# Mutating a nanobody against a Pseudomonas DUF1652 protein

The target is a DUF1652 domain-containing protein from Pseudomonas.

Target sequence: MRRSFPAACVLLQEHFAPLGVDASMDSPHSMLVRILQPGTGATLLSIAGIACSTSLHRDDIARIIDEIESDMRLLQPQLLSRHC

Starting nanobody, numbered sequentially like the target: QVQLAESGGGLVQAGGSLRLSCAASGRISLLNSMGWFRQAPGKERDFVAGIEIGTGSTYYADSVKGRFTITRDNYKNTLYLQMDSLKPEDTAVYYCKGSIKRPGTNRTVEVWGQGTLVTVSS

Folding the sequences together gives this model.
Amino acid sequence: MRRSFPAACVLLQEHFAPLGVDASMDSPHSMLVRILQPGTGATLLSIAGIACSTSLHRDDIARIIDEIESDMRLLQPQLLSRHC
Amino acid sequence: QVQLAESGGGLVQAGGSLRLSCAASGRISLLNSMGWFRQAPGKERDFVAGIEIGTGSTYYADSVKGRFTITRDNYKNTLYLQMDSLKPEDTAVYYCKGSIKRPGTNRTVEVWGQGTLVTVSS
């Protein structure tokens, strides 16, 4: 199943909740993602150059999530340590 | 993790000088570059100066060339911005940025400091 870019952004937001996710395409083939602090909207992490397209398969969305989490683990690992 | 903390902002008269500092802590060996950006009220955040850590190459926005100097102290892991011949239009919150190019990818990951306010009065 393929998703539009806006629909994929909703899935990213759902995955990283309660963190904010602000995603936009900066070219037909890449996206910029900002990870935002809940409540304040302050940018905690910014990732440019994530490969994407206007039509994304579930494997593309999974890859994007893995790349974001890999960068979080490297630079801001506390963002991955959540208890619900 | 990488943490950045700016200091050195304040009020200065036009024609004066100020030196900003950005202390980097944590896994700072990961950084490929560091730089300074500024944001005036109601404006977008604009590039000021940058340094590539491996080569030491420096880059400046046209509006600050010849007036601002970026340097880095490897012993203290601190980035500096020397600002000379300050003008009222230099008034802004100045932010320190650190960035990493993830090897084998096109991704660039950026971390930011909290900002330090510089006010230049006429």
């Amino acid at each position: 199943m393929r998703r539009s870019f806006p629909a994929a952004c909703v899935l990213l937001q759902e995955h990283f909740a309660p963190l904010g996710v602000d995603a936009s395409m900066d070219s037909p083939h890449s996206m910029l993602v900002r990870i935002l602090q809940p409540g304040t909207g302050a940018t905690l992490l910014s990732i440019a150059g994530i490969a994407c397209s206007t039509s994304l398969h579930r494997d593309d969305i999974a890859r994007i999530i893995d790349e974001i989490e890999s960068d979080m683990r490297l630079l801001q690992p506390q963002l991955l340590s959540r208890h619900c | 993790q990488v943490q950045l903390a700016e200091s050195g902002g304040g009020l200065v008269q036009a024609g004066g000088s100020l030196r900003l500092s950005c202390a980097a802590s944590g896994r700072i060996s990961l950084l490929n570059s560091m730089g300074w950006f500024r944001q005036a009220p109601g404006k977008e955040r604009d590039f000021v100066a940058g340094i590539e850590i491996g080569t030491g190459s420096t880059y400046y926005a046209d509006s600050v060339k010849g007036r601002f100097t970026i340097t880095r102290d490897n012993y203290k892991n601190t980035l500096y911005l020397q600002m000379d011949s300050l003008k009222p239009e230099d008034t802004a919150v100045y932010y320190c940025k650190g960035s990493i190019k993830r090897p084998g990818t096109n991704r660039t990951v950026e971390v930011w400091g909290q900002g330090t306010l510089v006010t230049v009065s006429s």

Every structure here is computed, and every change in binding is a prediction rather than a measurement.

## 1. Arg102 to Lys

In the binder's CDR3, Arg102 forms a salt bridge with the target's Asp71, hydrogen-bonds to Ser70 and touches Leu74. Can lysine do the same job?

Predicted binding is much weaker than for the starting design, our incumbent, and the mutant cannot be placed reliably on the target. Lysine keeps the charge, but probably cannot reach both polar partners as arginine's broad guanidinium group does.

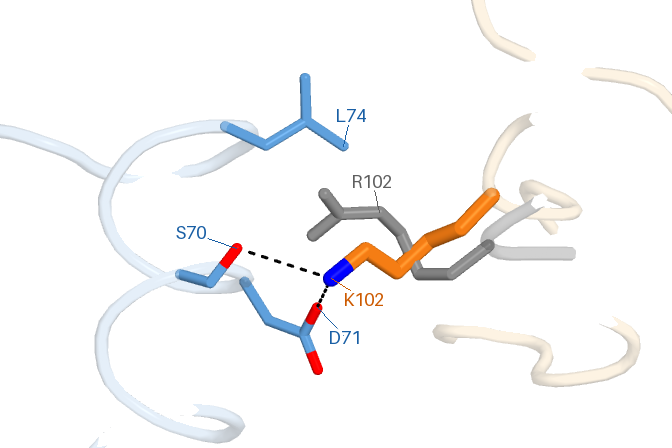
Arg102 to Lys near the target's Ser70, Asp71 and Leu74, with the old side chain gray, the new one orange and target residues blue. Each close-up shows one of several predicted models, with close polar atoms joined by dashes; the text counts only contacts that most of the models share.

## 2. Thr108 to Tyr

The binder's Thr108, also in CDR3, makes a backbone hydrogen bond with Ala48 on a target strand. Does its side chain matter?

The mutant is a much poorer predicted binder, with no dependable pose. Tyrosine offers the same backbone groups, so its ring may disturb the loop shape that presents them.

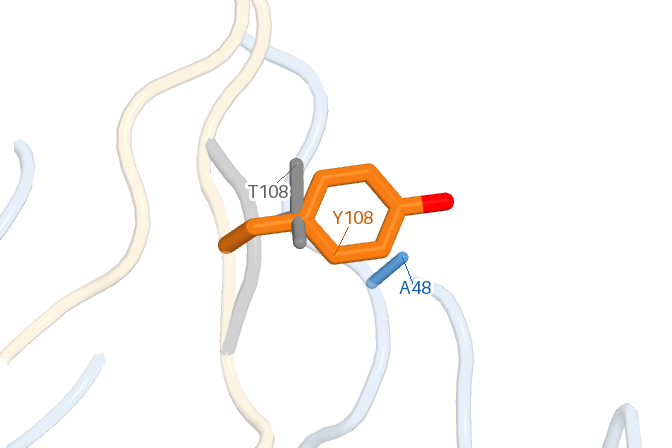
Thr108 to Tyr beside the target's Ala48.

## 3. Arg27 to Ser, Arg107 to Gln, Glu110 to Ile

The binder's Arg27, in CDR1, only grazes the target's Leu74. In CDR3, Arg107 lies against the target's Ile47 and Ile50 and forms salt bridges with Glu67 and Asp71, while Glu110 pairs backbones with the target's Ser46. What happens when all three go uncharged?

Predicted affinity is far lower, and the complex becomes uncertain. Losing Arg107's salt bridges is a plausible cause, though the mutations cannot be judged separately.

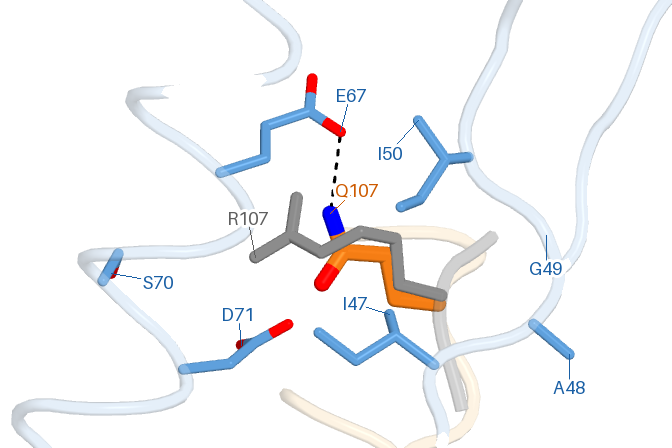
Arg107 to Gln near the target's Ile47, Ile50, Glu67 and Asp71.

## 4. Arg107 to Tyr

The binder's Arg107 touches both hydrophobic and acidic target residues. Could a ring tipped with a hydroxyl serve both?

This mutant is expected to be a much weaker binder, and it finds no convincing pose. Tyrosine might cover the target's Ile47 and Ile50, but it has no positive charge for Glu67 and Asp71.

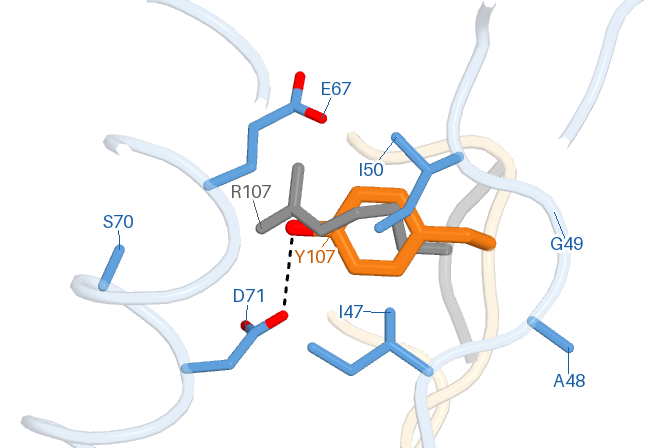
Arg107 to Tyr near the target's Ile47, Ile50, Glu67 and Asp71.

## 5. Ile28 to Thr, Thr108 to Ile, Glu110 to Asp

The binder's Ile28, in CDR1, makes no lasting target contact, while Thr108 and Glu110 bond through their backbones to the target's Ala48 and Ser46. How does this combination fare?

Predicted binding is much stronger, and the mutant becomes the incumbent with all three mutations. Both backbone bonds persist and Thr28 makes no regular contact, so these contacts do not explain the gain. Isoleucine's preference for extended strands may help, but no single mutation can be credited.

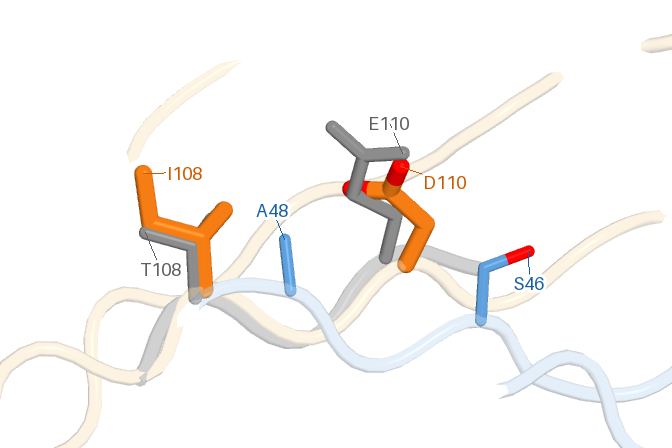
Thr108 to Ile and Glu110 to Asp beside the target's Ala48 and Ser46.

## 6. Ile100 to Arg

Ile100, in the binder's CDR3, rests against Leu75 on a target helix. What does a long, charged side chain do here?

Predicted affinity is about the same, so the incumbent stays. Arg100 touches the target's Leu74 instead, while the binder's Leu30 picks up Leu75. The exchange may leave these leucines about as well covered as before.

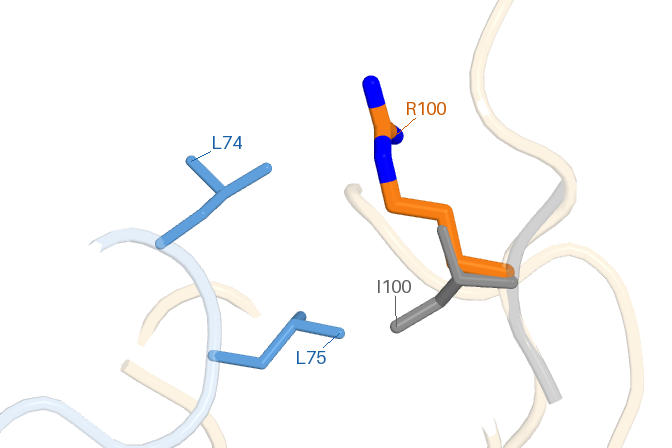
Ile100 to Arg beside the target's Leu74 and Leu75.

## 7. Arg102 to Gln, Val111 to Tyr

The binder's Arg102 engages the target's Ser70, Asp71 and Leu74, and Val111 in CDR3 touches the target's Leu75. Do a neutral amide and a larger ring suit these sites?

The result is a far poorer predicted binder whose placement is unreliable. Glutamine cannot form the salt bridge, which may be enough to explain this, leaving the effect of Tyr111 unknown.

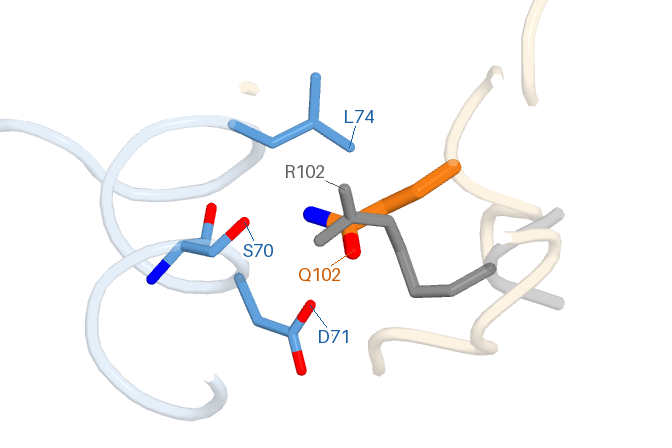
Arg102 to Gln, overlaid on the incumbent's pose, near the target's Ser70, Asp71 and Leu74.

## 8. Arg107 to Ser, Val109 to Gln

Near the binder's Arg107 and its salt bridges, Val109 nestles among the target's Leu45, Ile47, Asp71 and Leu75, between strand and helix. Can polar side chains take over at both positions?

Predicted binding is far weaker, and no trustworthy pose emerges. Serine gives up the charge, and glutamine brings an amide to a mostly hydrophobic site. Either could be responsible.

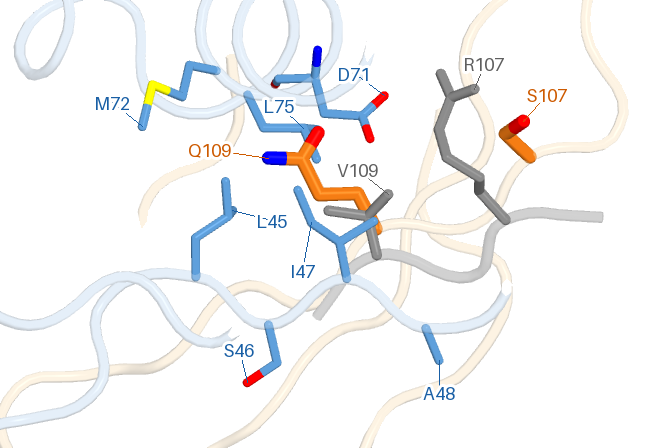
Arg107 to Ser and Val109 to Gln, overlaid on the incumbent's pose, near the target's Leu45, Ile47, Asp71 and Leu75.

## 9. Asn106 to Tyr, Arg107 to Ser, Ile108 to Thr

In the binder's CDR3, Asn106 brushes the target's Ala48 and Gly49, Arg107 pairs with Glu67 and Asp71, and Ile108 bonds to Ala48's backbone. What comes of rewriting this stretch?

The mutant is expected to be a much weaker binder, with its position on the target unresolved. Removing Arg107 is again the likely problem, although the neighboring mutations may contribute.

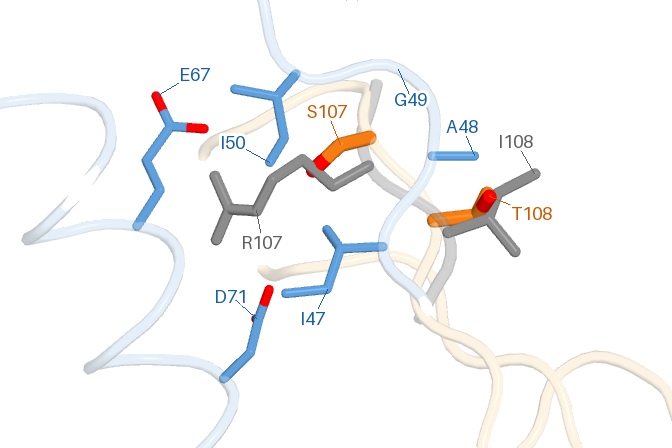
Arg107 to Ser and Ile108 to Thr near the target's Ile47, Ala48, Ile50, Glu67 and Asp71.

## 10. Val109 to Tyr

The binder's Val109 sits in the pocket formed by the target's Leu45, Ile47, Asp71 and Leu75. How does an aromatic ring fit there?

Predicted affinity is much lower. Tyr109 gains a hydrogen bond to the target's Asp71 and still touches Ile47 and Leu75, but leaves Leu45. Elsewhere, the binder's Val2, Leu30 and Arg102 lose side-chain contacts with the target's Leu75, Leu74 and Ser70, respectively. The ring seems too large, nudging the binder off the helix.

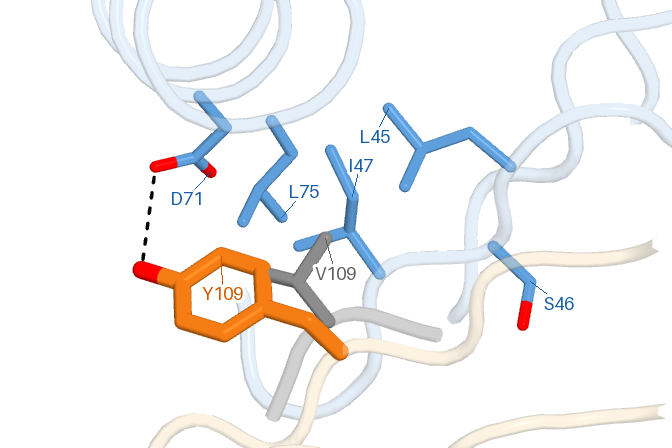
Val109 to Tyr among the target's Leu45, Ile47, Asp71 and Leu75.

## 11. Arg102 to Tyr, Ile108 to Leu

The binder's Arg102 reaches the target's Ser70, Asp71 and Leu74, while Ile108 pairs backbones with Ala48. Are tyrosine and leucine suitable here?

They give a much poorer predicted binder that cannot be positioned with confidence. As with lysine and glutamine, the missing guanidinium at 102 is the likely cause, so little can be said about Leu108.

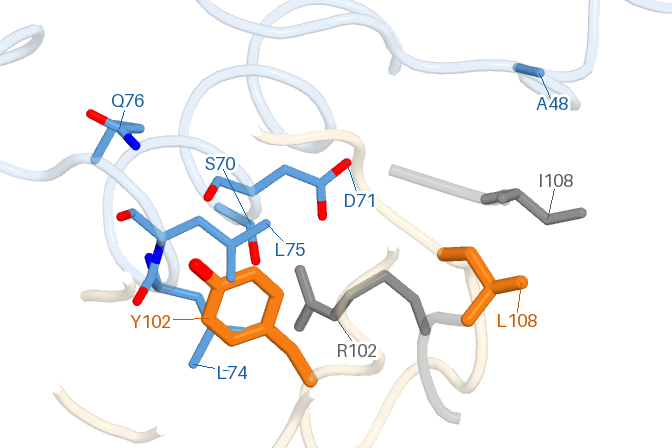
Arg102 to Tyr and Ile108 to Leu, overlaid on the incumbent's pose, near the target's Ala48, Ser70, Asp71 and Leu74.

## 12. Arg107 to Asn

The binder's Arg107 stretches past the target's Ile47 and Ile50 to Glu67 and Asp71. Would a short hydrogen-bond donor suffice?

Predicted binding is much weaker, and the pose is in doubt. Asparagine probably lacks both the reach and the charge this site calls for.

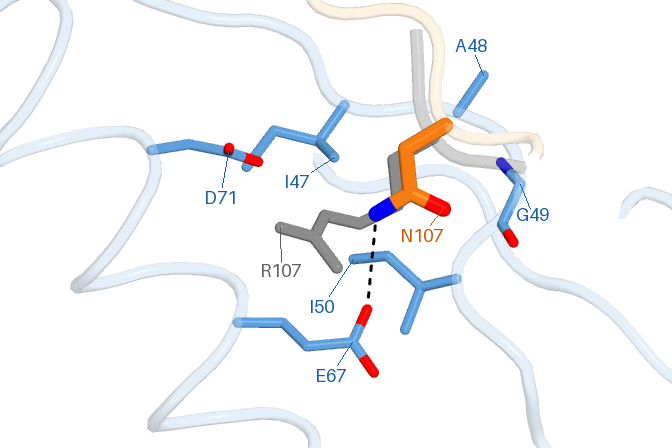
Arg107 to Asn near the target's Ile47, Ile50, Glu67 and Asp71.

## 13. Leu30 to Ser, Ile108 to Thr, Asp110 to Glu

Leu30, in the binder's CDR1, leans on the target's Leu74, while Ile108 and Asp110 bond to the backbones of Ala48 and Ser46. What if Leu30 shrinks and the other two revert to their starting residues?

Predicted affinity falls steeply. Those backbone bonds remain, but Ser30 has no regular target contact, and the binder's framework residues Val2 and Trp112 lose hydrogen bonds to the target's Gln76 and Ser46. Lost hydrophobic contact and the reversions may both matter.

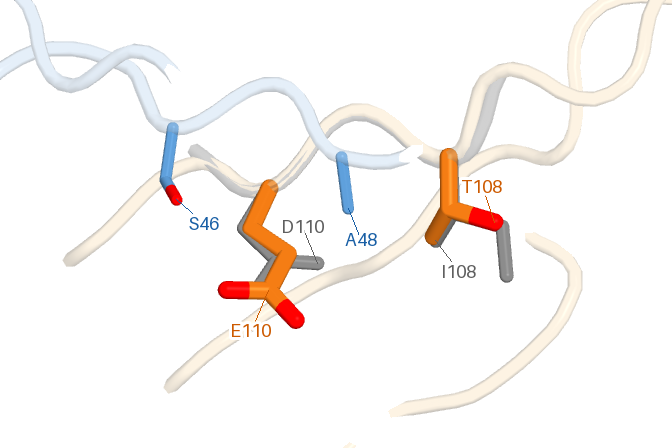
Ile108 to Thr and Asp110 to Glu beside the target's Ala48 and Ser46.

## 14. Lys101 to Asn, Val109 to Ile

The binder's Lys101, in CDR3, has no consistent target contact, and Val109 occupies the pocket between the target's strand and helix. What follows from removing a charge at one and adding a carbon at the other?

The mutant is a better predicted binder and becomes the incumbent, carrying both mutations forward. Ile109 keeps the target's Leu45, Ile47, Asp71 and Leu75 as neighbors. The binder's Arg102 gains a hydrogen bond to the backbone of the target's Ser70 but packs less against Asp71. Isoleucine may fill the pocket more snugly, though Asn101, still without steady contact, could help by shaping the loop.

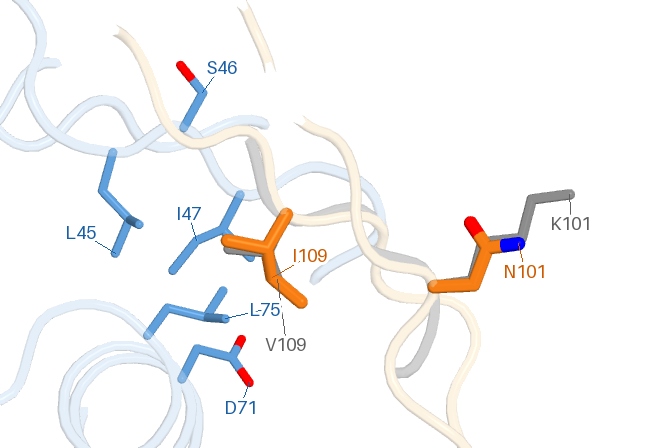
Val109 to Ile and Lys101 to Asn, with the target's Leu45, Ile47, Asp71 and Leu75.

## 15. Arg107 to Tyr

The binder's Arg107 still pairs with the target's Glu67 and Asp71. Does tyrosine behave differently now that the surrounding loop has changed?

Predicted binding is again far weaker, with no reliable pose. The mutations gathered nearby apparently cannot make up for the lost salt bridges.

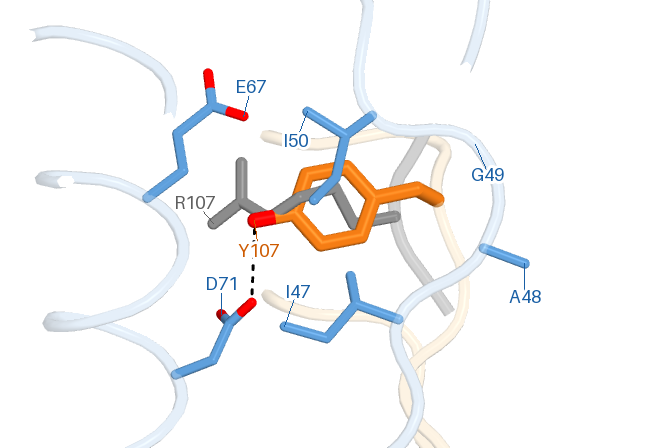
Arg107 to Tyr near the target's Ile47, Ile50, Glu67 and Asp71.

## 16. Asp110 to Leu

The binder's Asp110 meets the target's Ser46 through a backbone hydrogen bond. What does a hydrophobic side chain offer here?

This mutant is expected to be a much weaker binder. Leu110 keeps the bond and adds contact with the target's Ser46, while the binder's Arg107 loses touch with the target's Ile50. Such small shifts hardly explain the drop, so perhaps the acidic side chain helps hold the loop in shape.

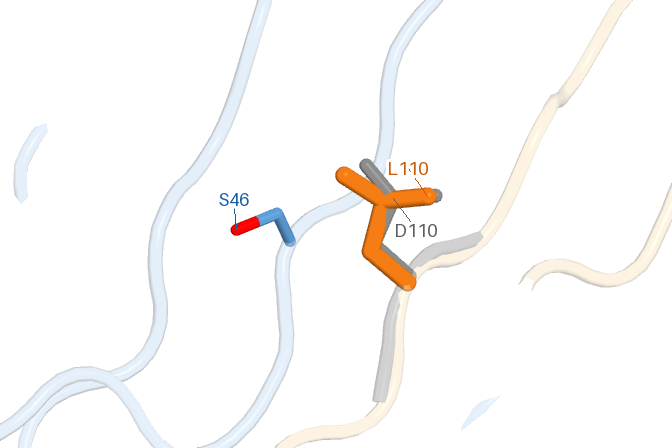
Asp110 to Leu beside the target's Ser46.

## 17. Ile100 to His

The binder's Ile100 touches the target's Leu75. How does a flat ring compare?

Predicted affinity is higher, and the mutant becomes the incumbent. His100 contacts both Leu74 and Leu75 of the target, and the binder's Leu30 also reaches Leu75, although its Gln1 loses a backbone bond to the target's Leu74. Isoleucine and arginine each met only one leucine, so spanning both may be the advantage.

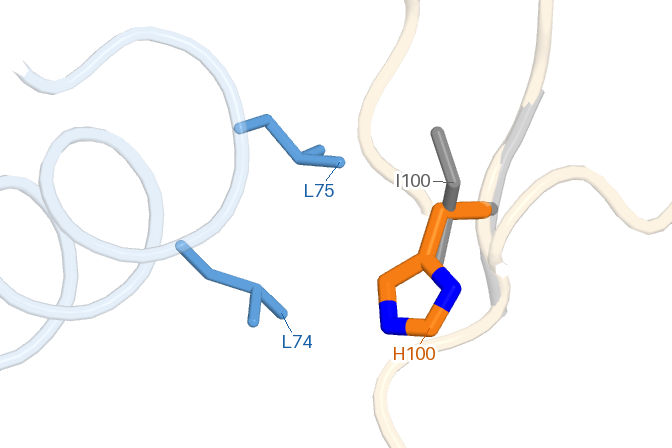
Ile100 to His beside the target's Leu74 and Leu75.

## What this target wants from a binder

The best design combines Thr28, His100, Asn101, Ile108, Ile109 and Asp110. It has a confidently modelled interface and is expected to be a much stronger binder than the starting nanobody.

Its sequence: QVQLAESGGGLVQAGGSLRLSCAASGRTSLLNSMGWFRQAPGKERDFVAGIEIGTGSTYYADSVKGRFTITRDNYKNTLYLQMDSLKPEDTAVYYCKGSHNRPGTNRIIDVWGQGTLVTVSS

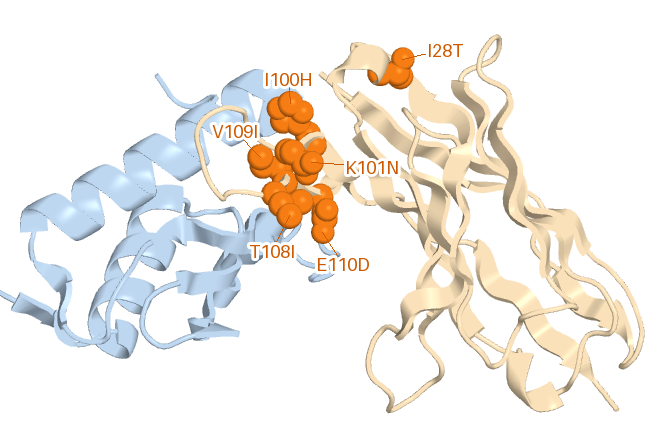
The whole final complex, with the target pale blue, the binder pale orange and side chains that differ from the start as orange spheres.

The predictions favor arginine at binder positions 102 and 107, facing the target's Ser70, Asp71 and Glu67. They favor a modest, branched hydrophobic residue at 109, in the pocket lined by the target's Leu45, Ile47 and Leu75. The binder's Leu30, His100 and Val111 cover the target's Leu74 and Leu75, while Gln1, Val2 and Trp112 add framework contacts.

Binder positions 108 and 110 pair backbones with the target's Ala48 and Ser46. Isoleucine and aspartate do best there, although they were only introduced together and alongside Thr28.

The predictions argue against replacing either arginine, even with lysine at 102, and against tyrosine at 108 or 109 or leucine at 110. An added contact is a poor bargain when it unsettles the rest of the interface.